The starting design is a 120-residue nanobody (VHH), modelled against a DUF3224 domain-containing protein from Actinomycetota. Every structure here, and every gain, loss or tie, is a computational estimate rather than a measurement.

Target sequence: MGSGTMTTLEWQETTWDGRPAADVAAPKMTVAADTATVAGEIEGEVADRWLMTYAADGTARFVGLSTVTGTVAGRTGTFVLRHTGRYDAEGLHTDFTVVAGSGTGELAGIGGDGGLAHTGIEGEPTRYTFDPRFT

Starting nanobody: EVQLVESGGGLVQAGGSLRLSCAASGFTFNINIMYWYRQAPGKEREWVAAIRRGGYAAYADSVKGRFTISRDNSKNTVYLQMNSLKPEDTAVYYCNVHVPRAIIVPDKYWGQGTQVTVSS

This is the structural model for those sequences.
Amino acid sequence: MGSGTMTTLEWQETTWDGRPAADVAAPKMTVAADTATVAGEIEGEVADRWLMTYAADGTARFVGLSTVTGTVAGRTGTFVLRHTGRYDAEGLHTDFTVVAGSGTGELAGIGGDGGLAHTGIEGEPTRYTFDPRFT
Amino acid sequence: EVQLVESGGGLVQAGGSLRLSCAASGFTFNINIMYWYRQAPGKEREWVAAIRRGGYAAYADSVKGRFTISRDNSKNTVYLQMNSLKPEDTAVYYCNVHVPRAIIVPDKYWGQGTQVTVSS
């Protein structure tokens, strides 16, 4: 099992009816898109799409897909992660799996599981764990 | 409307201690991260400490080991215990609350500040 960090470069989030999410108080439904760099066990870039539901208290639950472009264990290619997650008093947490059959290039056949965590405190890194499996 | 009221500032000799408080009101959200910032004359505002509702706390290197942030969630109040104060700690101390409206881009609310002056 490996680990690393992610750094978000861009974040865009809108309500389902198209308003900037920051302009609408919870409860709300949003869609978000972001890009990030990733380092450590995975070296590369990710592009993410999220669907989120915010409760009135500001907690959230969400699902997402990530397209990863980069290198894992010396193998270069792309793959897709499927996430489930929440944002609450303990910060942000996701669990993810590699989408079966999504690997390309030297990452063909990649599988595995992992998770993301962020404390919620601005300036602290987003951390991940990843346990890749190769076939 | 979110309101933040800082208190506990004052004049203290180097080596002394102060405890700052920030009472927050007007929240409808239970997720929040409470911060202390400070701004010395002629300098940019700098982060000092943060604490999330679950109790995890983080500190700027310049204050680690001397300052302790804590919170009373039942009162929506954050505290900053400042020990071993130095003249360079002289600043207006601001309470700041981040209330998530998006996972990465929270609403940020500021108090009006409380003056801390540390004499040599």

Residues are numbered sequentially along each chain, without an antibody numbering scheme. All three binding loops touch the target. CDR1 and CDR2 lie against target loops around Gly58, Glu90 and Ile121, while CDR3 reaches the target's strand residues Trp11, Tyr54 and Tyr87 and its helix at Ala22.

Replacements are always in the nanobody, and each variant is compared with the parent, the best design so far.

## Position 106

What does p.Pro106Lys do to a CDR3 residue with no steady target contact?

Prediction: The variant is a much better predicted binder and becomes the parent. Lys106 only grazes target Tyr87 and Gly120, while nanobody Val105 gains target Ala22 and nanobody Ile33 loses target Ile121. These contacts hardly explain the gain; removing proline may let the loop settle differently.

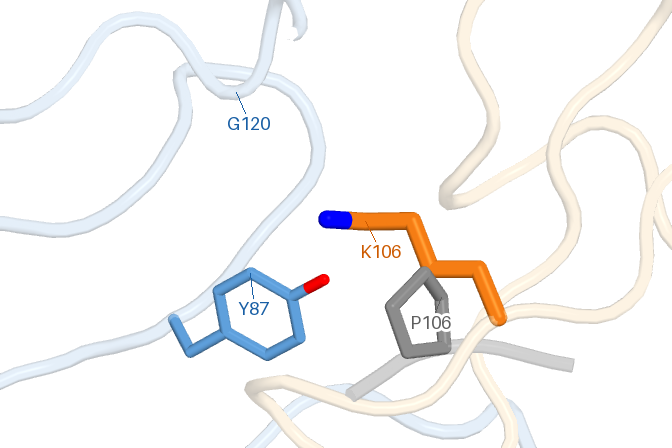
The p.Pro106Lys site by target Tyr87 and Gly120, with the old side chain gray, the new orange and target residues blue. The close-ups each come from a single predicted structure, whose polar contacts are dashed; the discussion ignores those that don't recur across predictions.

## Positions 31 and 104

Ile31 in CDR1 rests on target Gly58, Thr59, Tyr87 and Asp88, and Ile104 in CDR3 on target Trp11. How does p.Ile31Phe/p.Ile104Arg fare?

Prediction: The calculation favors the pair, and both carry forward. Phe31 extends its patch to target Ala89, while Arg104 keeps Trp11 and hydrogen-bonds to target Thr8. The broader ring, the longer polar side chain or both could be responsible.

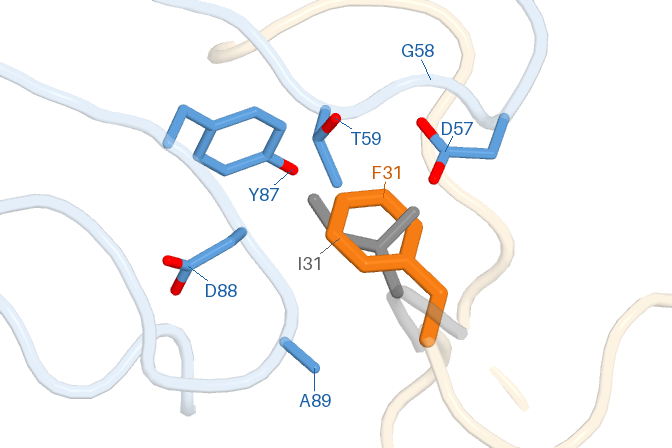
Position 31 with p.Ile31Phe, near target Gly58, Thr59, Tyr87 and Ala89.

## Position 35

Tyr35 lies against target Glu122 and hydrogen-bonds to its backbone. What follows from p.Tyr35Trp?

Prediction: A large predicted loss, with no reliable placement of the nanobody. Tryptophan is bulkier and lacks the hydroxyl, so it probably cannot reproduce tyrosine's fit.

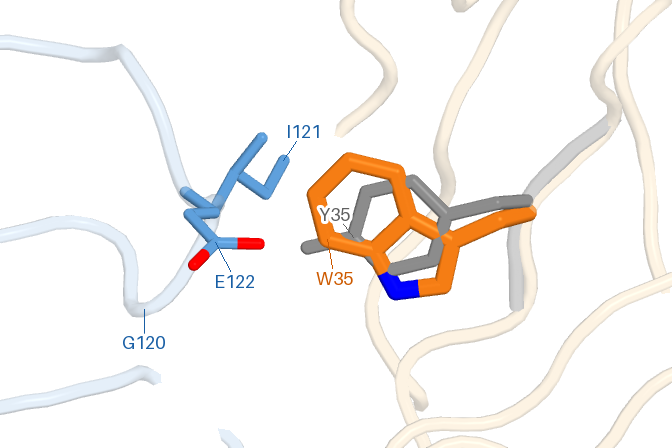
The p.Tyr35Trp replacement beside target Gly120, Ile121 and Glu122.

## Positions 58 and 101

Ala58 in CDR2 brushes target Ile121 and Glu124. Arg101 in CDR3 touches target Ala22, hydrogen-bonds to its backbone, and bonds through its own backbone to target Lys28. What about p.Ala58Val/p.Arg101Met?

Prediction: Expected affinity is about unchanged, so the parent stays. Val58 leans on Ile121, and Met101 keeps all but the hydrogen bond to Ala22. Arginine's charge may be dispensable, or the replacements may offset each other.

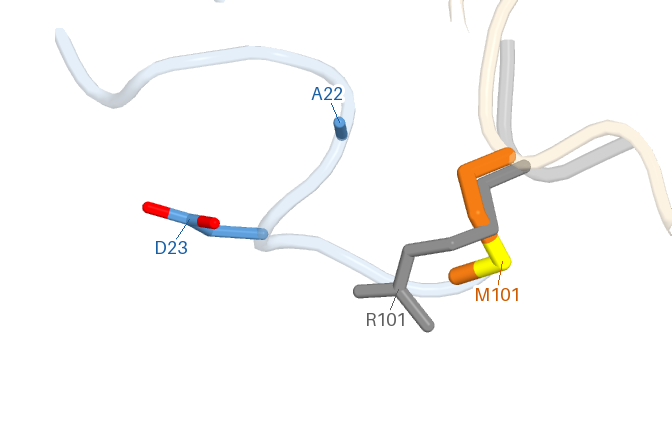
The p.Arg101Met replacement near target Ala22 and Asp23.

## Position 31

Phe31 covers target Gly58, Thr59 and Tyr87 through Ala89. What does adding a hydroxyl with p.Phe31Tyr do?

Prediction: Tyrosine is disfavored by the calculation. It leaves that patch and touches only target Asp57, despite new hydrogen bonds elsewhere. The site may have no room for a polar tip on the ring.

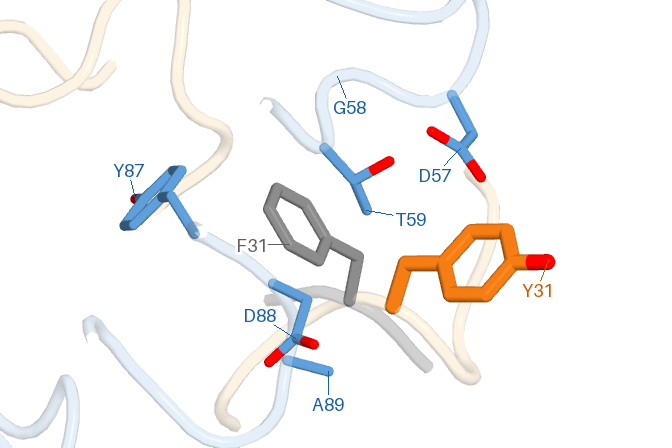
The p.Phe31Tyr replacement among target Asp57, Gly58, Tyr87 and Ala89.

## Positions 104 and 105

Arg104 engages target Thr8 and Trp11, and Val105 touches target Ala22. How does CDR3 take p.Arg104Gln/p.Val105Pro?

Prediction: The pair is expected to reduce affinity sharply. Gln104 retains only Trp11, and Pro105 has no lasting contact. Proline's backbone restriction could distort the loop, though this variant cannot separate the two effects.

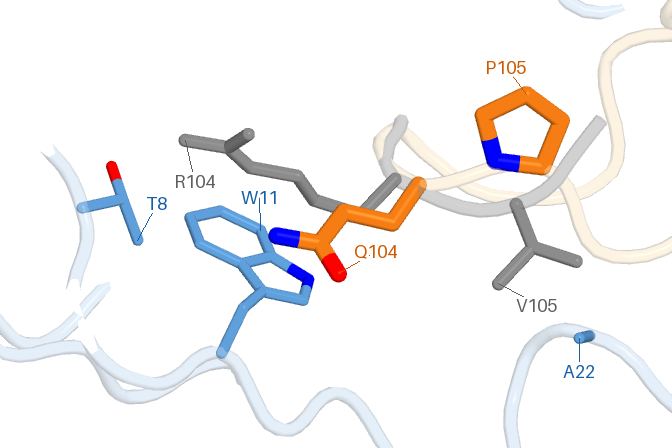
The p.Arg104Gln/p.Val105Pro pair with target Thr8, Trp11 and Ala22.

## Position 103

Ile103 nestles among target Trp11, Met52, Tyr54 and Tyr87, with a backbone hydrogen bond to Tyr54. Does the isomeric swap p.Ile103Leu matter?

Prediction: The calculation rates the two about equally, and isoleucine stays. Leu103 keeps Trp11, Tyr87 and the backbone bond, suggesting that this hydrophobic site tolerates some variation in shape.

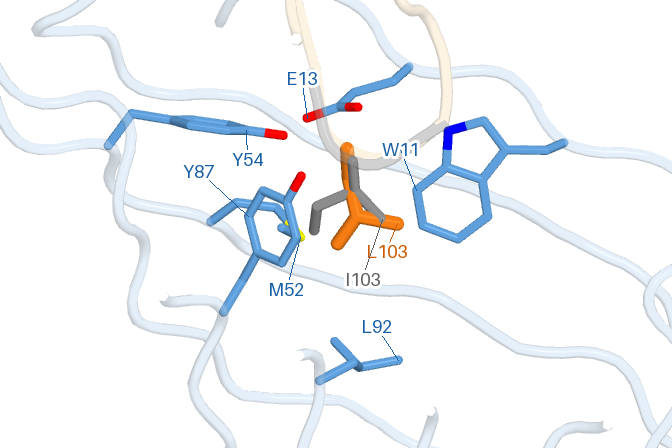
The p.Ile103Leu replacement amid target Trp11, Met52, Tyr54 and Tyr87.

## Position 100

Pro100 in CDR3 only just reaches target Tyr87. What happens with p.Pro100Met?

Prediction: The variant is far less likely to bind, by the model, and finds no convincing pose. With so little direct contact, proline may serve mainly to shape the loop.

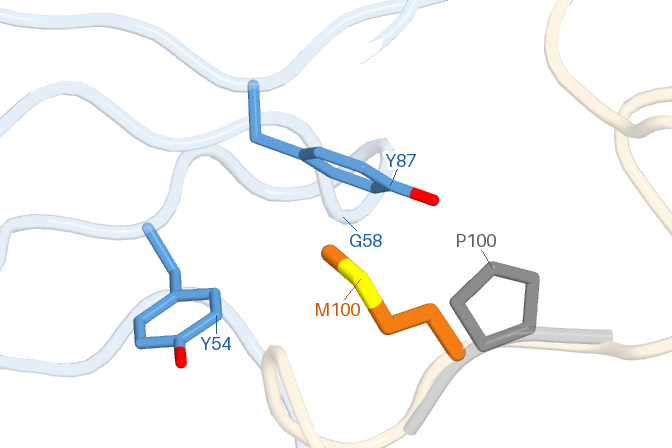
The p.Pro100Met replacement near target Tyr54, Gly58 and Tyr87.

## Position 108

Lys108 in CDR3 forms a salt bridge with target Glu122. How does p.Lys108Arg, which keeps the charge, compare?

Prediction: It is a poorer predicted binder. The salt bridge survives, but nanobody Arg104 loses its hydrogen bond to target Thr8. The bulkier head group may nudge the loop, though the contacts give no clear explanation.

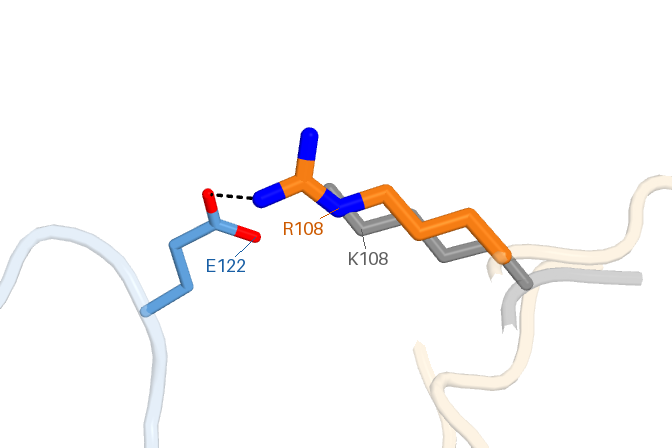
The p.Lys108Arg replacement beside target Glu122.

## Positions 31 and 35

Phe31 sits on the target patch around Tyr87, and Tyr35 holds target Glu122. What comes of p.Phe31Arg/p.Tyr35Lys?

Prediction: The calculation strongly disfavors this variant and cannot place it with confidence. Flexible positive side chains probably substitute poorly for the rings, even near acidic target residues, but either replacement could be the cause.

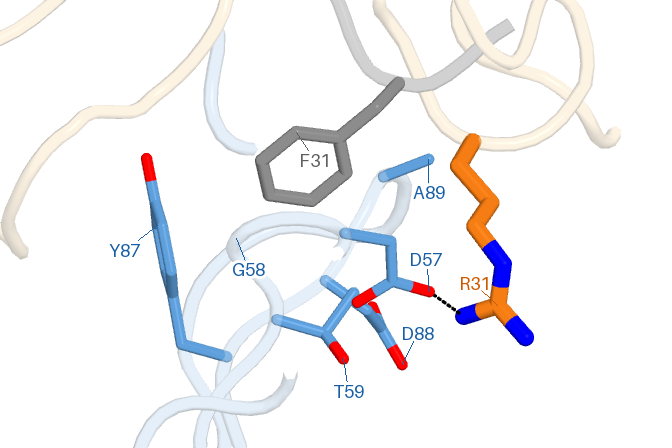
The p.Phe31Arg replacement near target Asp57, Gly58, Tyr87 and Asp88.

## Position 102

Ala102 in CDR3 lightly touches target Glu13, Ala21, Ala22, Lys28, Tyr54 and Tyr87. What does p.Ala102Thr change?

Prediction: Threonine is expected to enhance affinity and joins the parent. It settles against Glu13, Ala21 and Ala22, while nanobody Ile103 trades target Trp11 for Phe62. A modestly larger side chain seems to fill space that alanine leaves open.

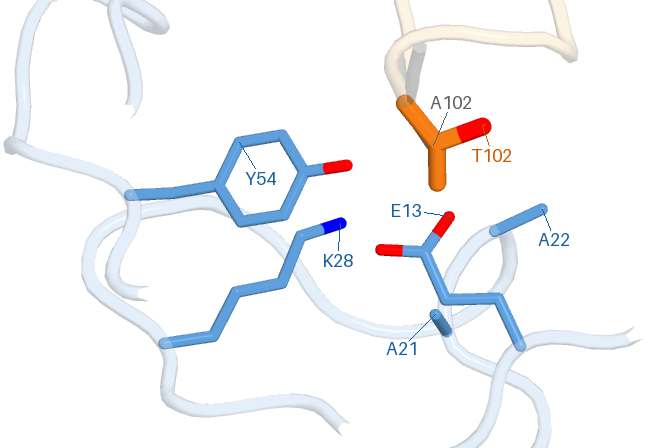
The p.Ala102Thr replacement among target Glu13, Ala21, Ala22 and Lys28.

## Positions 56 and 108

Tyr56 in CDR2 lies on target Thr119, Ile121 and Glu124, hydrogen-bonding to the last, and Lys108 pairs with target Glu122. What is the effect of p.Tyr56Arg/p.Lys108Tyr?

Prediction: The result is a large predicted loss. Arg56 makes no stable contact, and Tyr108 exchanges the salt bridge for a hydrogen bond and packing. Both losses may count, and a new salt bridge from nanobody Arg101 to target Asp23 does not compensate.

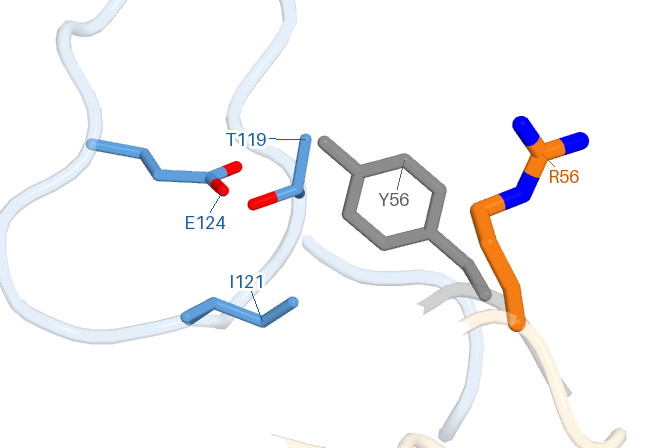
The p.Tyr56Arg replacement by target Thr119, Ile121 and Glu124.

## Positions 58 and 102

Ala58 skims target Ile121 and Glu124, while Thr102 meets target Glu13, Ala21 and Ala22. How do the rings of p.Ala58His/p.Thr102Trp fare?

Prediction: This is a much poorer predicted binder, with no dependable pose. Tryptophan may overfill the space that suits threonine, although histidine could contribute too.

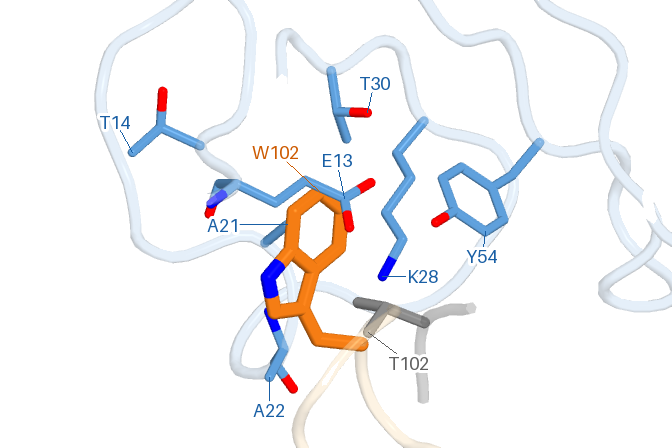
The p.Thr102Trp replacement, laid onto the parent's pose, near target Glu13, Ala21, Ala22 and Lys28.

## Positions 33 and 101

Ile33 in CDR1 contacts target Gly120 and Ile121, and Arg101 holds target Ala22 and Lys28. What does p.Ile33Gln/p.Arg101Leu bring?

Prediction: Affinity is expected to fall. Both keep their partners, but the hydrogen bond to Ala22 goes and nanobody Arg52 shifts its contacts. The Met101 variant tolerated losing that bond, so polar glutamine against Ile121, or leucine's branching, is a likelier cause.

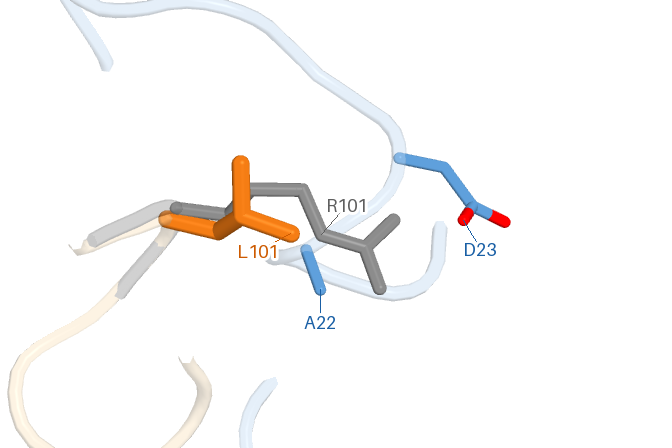
The p.Arg101Leu replacement near target Ala22 and Asp23.

## Position 100 with a branched side chain

Pro100 now rests against target Tyr87. What happens with p.Pro100Ile?

Prediction: The model finds it less likely to bind. Ile100 still meets Tyr87, but nanobody Ile103 loses target Leu92 and nanobody Arg52 loses target Ile121. As with methionine, hydrophobicity apparently cannot replace proline's compact, rigid ring.

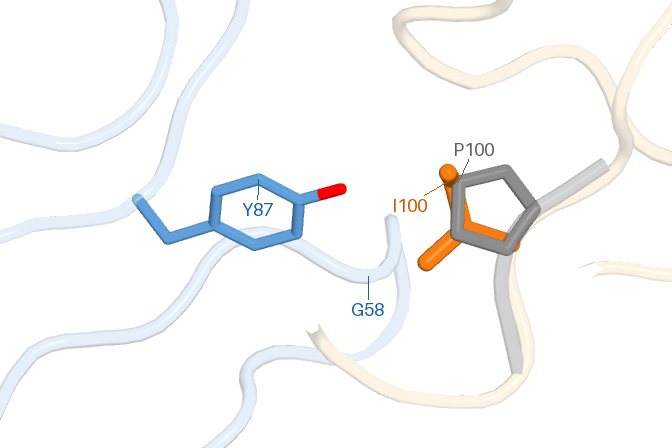
The p.Pro100Ile replacement beside target Gly58 and Tyr87.

## Positions 29 and 52

Phe29 in CDR1 touches target Asp57 and Gly58. Arg52 in CDR2 forms a salt bridge with target Glu90, hydrogen-bonds to the backbones of Glu90 and Thr119, and touches Ile121. How does p.Phe29Ser/p.Arg52Asn compare?

Prediction: The pair yields a predicted gain and becomes the parent. Ser29 keeps Asp57, and Asn52 keeps only the Thr119 bond. Nanobody Arg53 and Gly54 now engage target Ala89, the glycine backbone to backbone, and nanobody Tyr35 gains Ile121. Smaller side chains may let the loops sit closer, though neither replacement is isolated.

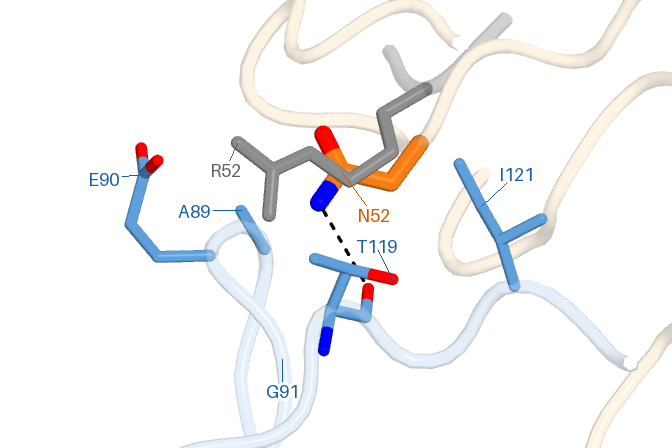
The p.Arg52Asn replacement near target Ala89, Glu90, Thr119 and Ile121.

## Positions 31 and 52

Phe31 lies on target Gly58, Thr59, Tyr87 and Asp88, and Asn52 bonds to the backbone of target Thr119. What about p.Phe31Trp/p.Asn52Leu?

Prediction: The calculation heavily disfavors it. Trp31 gains target Ala89 but leaves Gly58 and Thr59. Leu52 touches target Glu90, Thr119 and Ile121 without a hydrogen bond, and nanobody Tyr56 loses its bond to target Glu124. An oversized ring, lost polar contacts or both may be responsible.

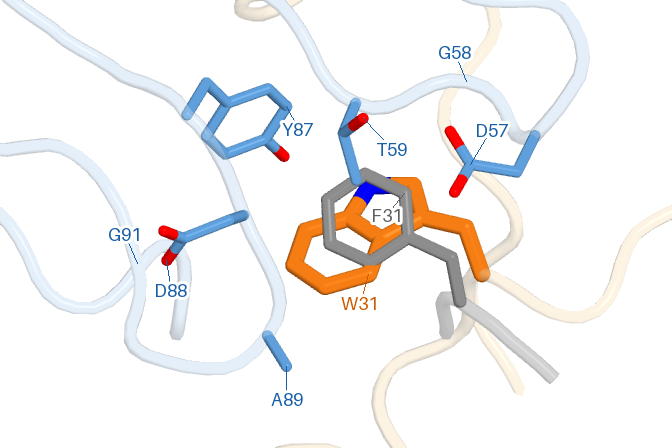
The p.Phe31Trp replacement among target Gly58, Thr59, Tyr87 and Ala89.

## Positions 103 and 104

Ile103 touches target Met52, Phe62, Tyr87 and Leu92 and bonds to Tyr54, while Arg104 lies on target Thr8 and Trp11. What does p.Ile103Val/p.Arg104Gln do?

Prediction: Expected affinity holds about level, and the parent is retained. Val103 keeps Tyr87, Leu92 and its backbone bond, and Gln104 keeps Trp11. Glutamine's acceptability here suggests that Pro105 drove the earlier loss, although the parents differ.

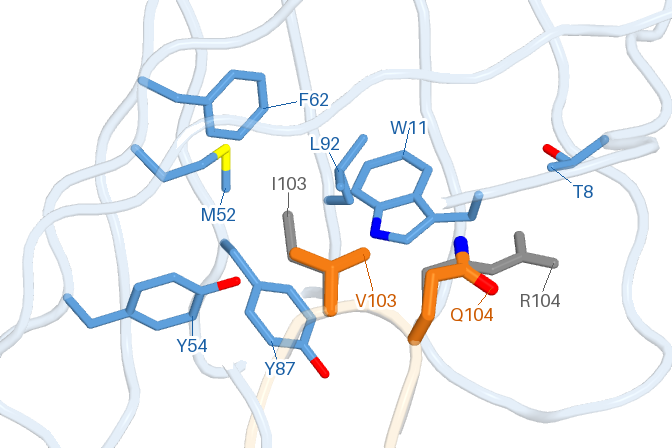
The p.Ile103Val/p.Arg104Gln pair with target Trp11, Tyr54, Tyr87 and Leu92.

## What this target wants

The best design carries p.Phe29Ser/p.Ile31Phe/p.Arg52Asn/p.Ala102Thr/p.Ile104Arg/p.Pro106Lys. It is a much better predicted binder than the start, with a confidently modelled interface.

Final nanobody: EVQLVESGGGLVQAGGSLRLSCAASGFTSNFNIMYWYRQAPGKEREWVAAINRGGYAAYADSVKGRFTISRDNSKNTVYLQMNSLKPEDTAVYYCNVHVPRTIRVKDKYWGQGTQVTVSS

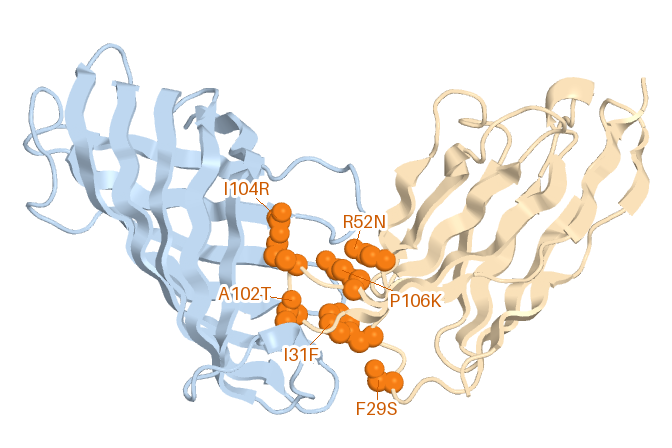
The final complex, with the target pale blue, the nanobody pale orange and side chains that differ from the start as orange spheres.

In CDR3, the predictions favor proline at 100, modestly sized threonine at 102 against the target's helix, and an aliphatic residue at 103 whose backbone bonds to target Tyr54. Position 104 covers target Trp11 and appears to accept arginine or glutamine. Lysine is preferred over proline at 106, and over arginine at 108, opposite target Glu122.

In CDR1 and CDR2, they favor phenylalanine at 31 on the target's Gly58 and Tyr87 patch, with Ile33, Tyr35 and Tyr56 gripping the target loop around Ile121. Small, polar Ser29 and Asn52 are favored together, even at the cost of a salt bridge.

The predictions argue against tyrosine at 31, tryptophan at 35 and methionine or isoleucine at 100. Paired replacements also caution, less firmly, against tryptophan at 31 or 102, proline at 105, and positive charges in place of the interface's aromatic rings.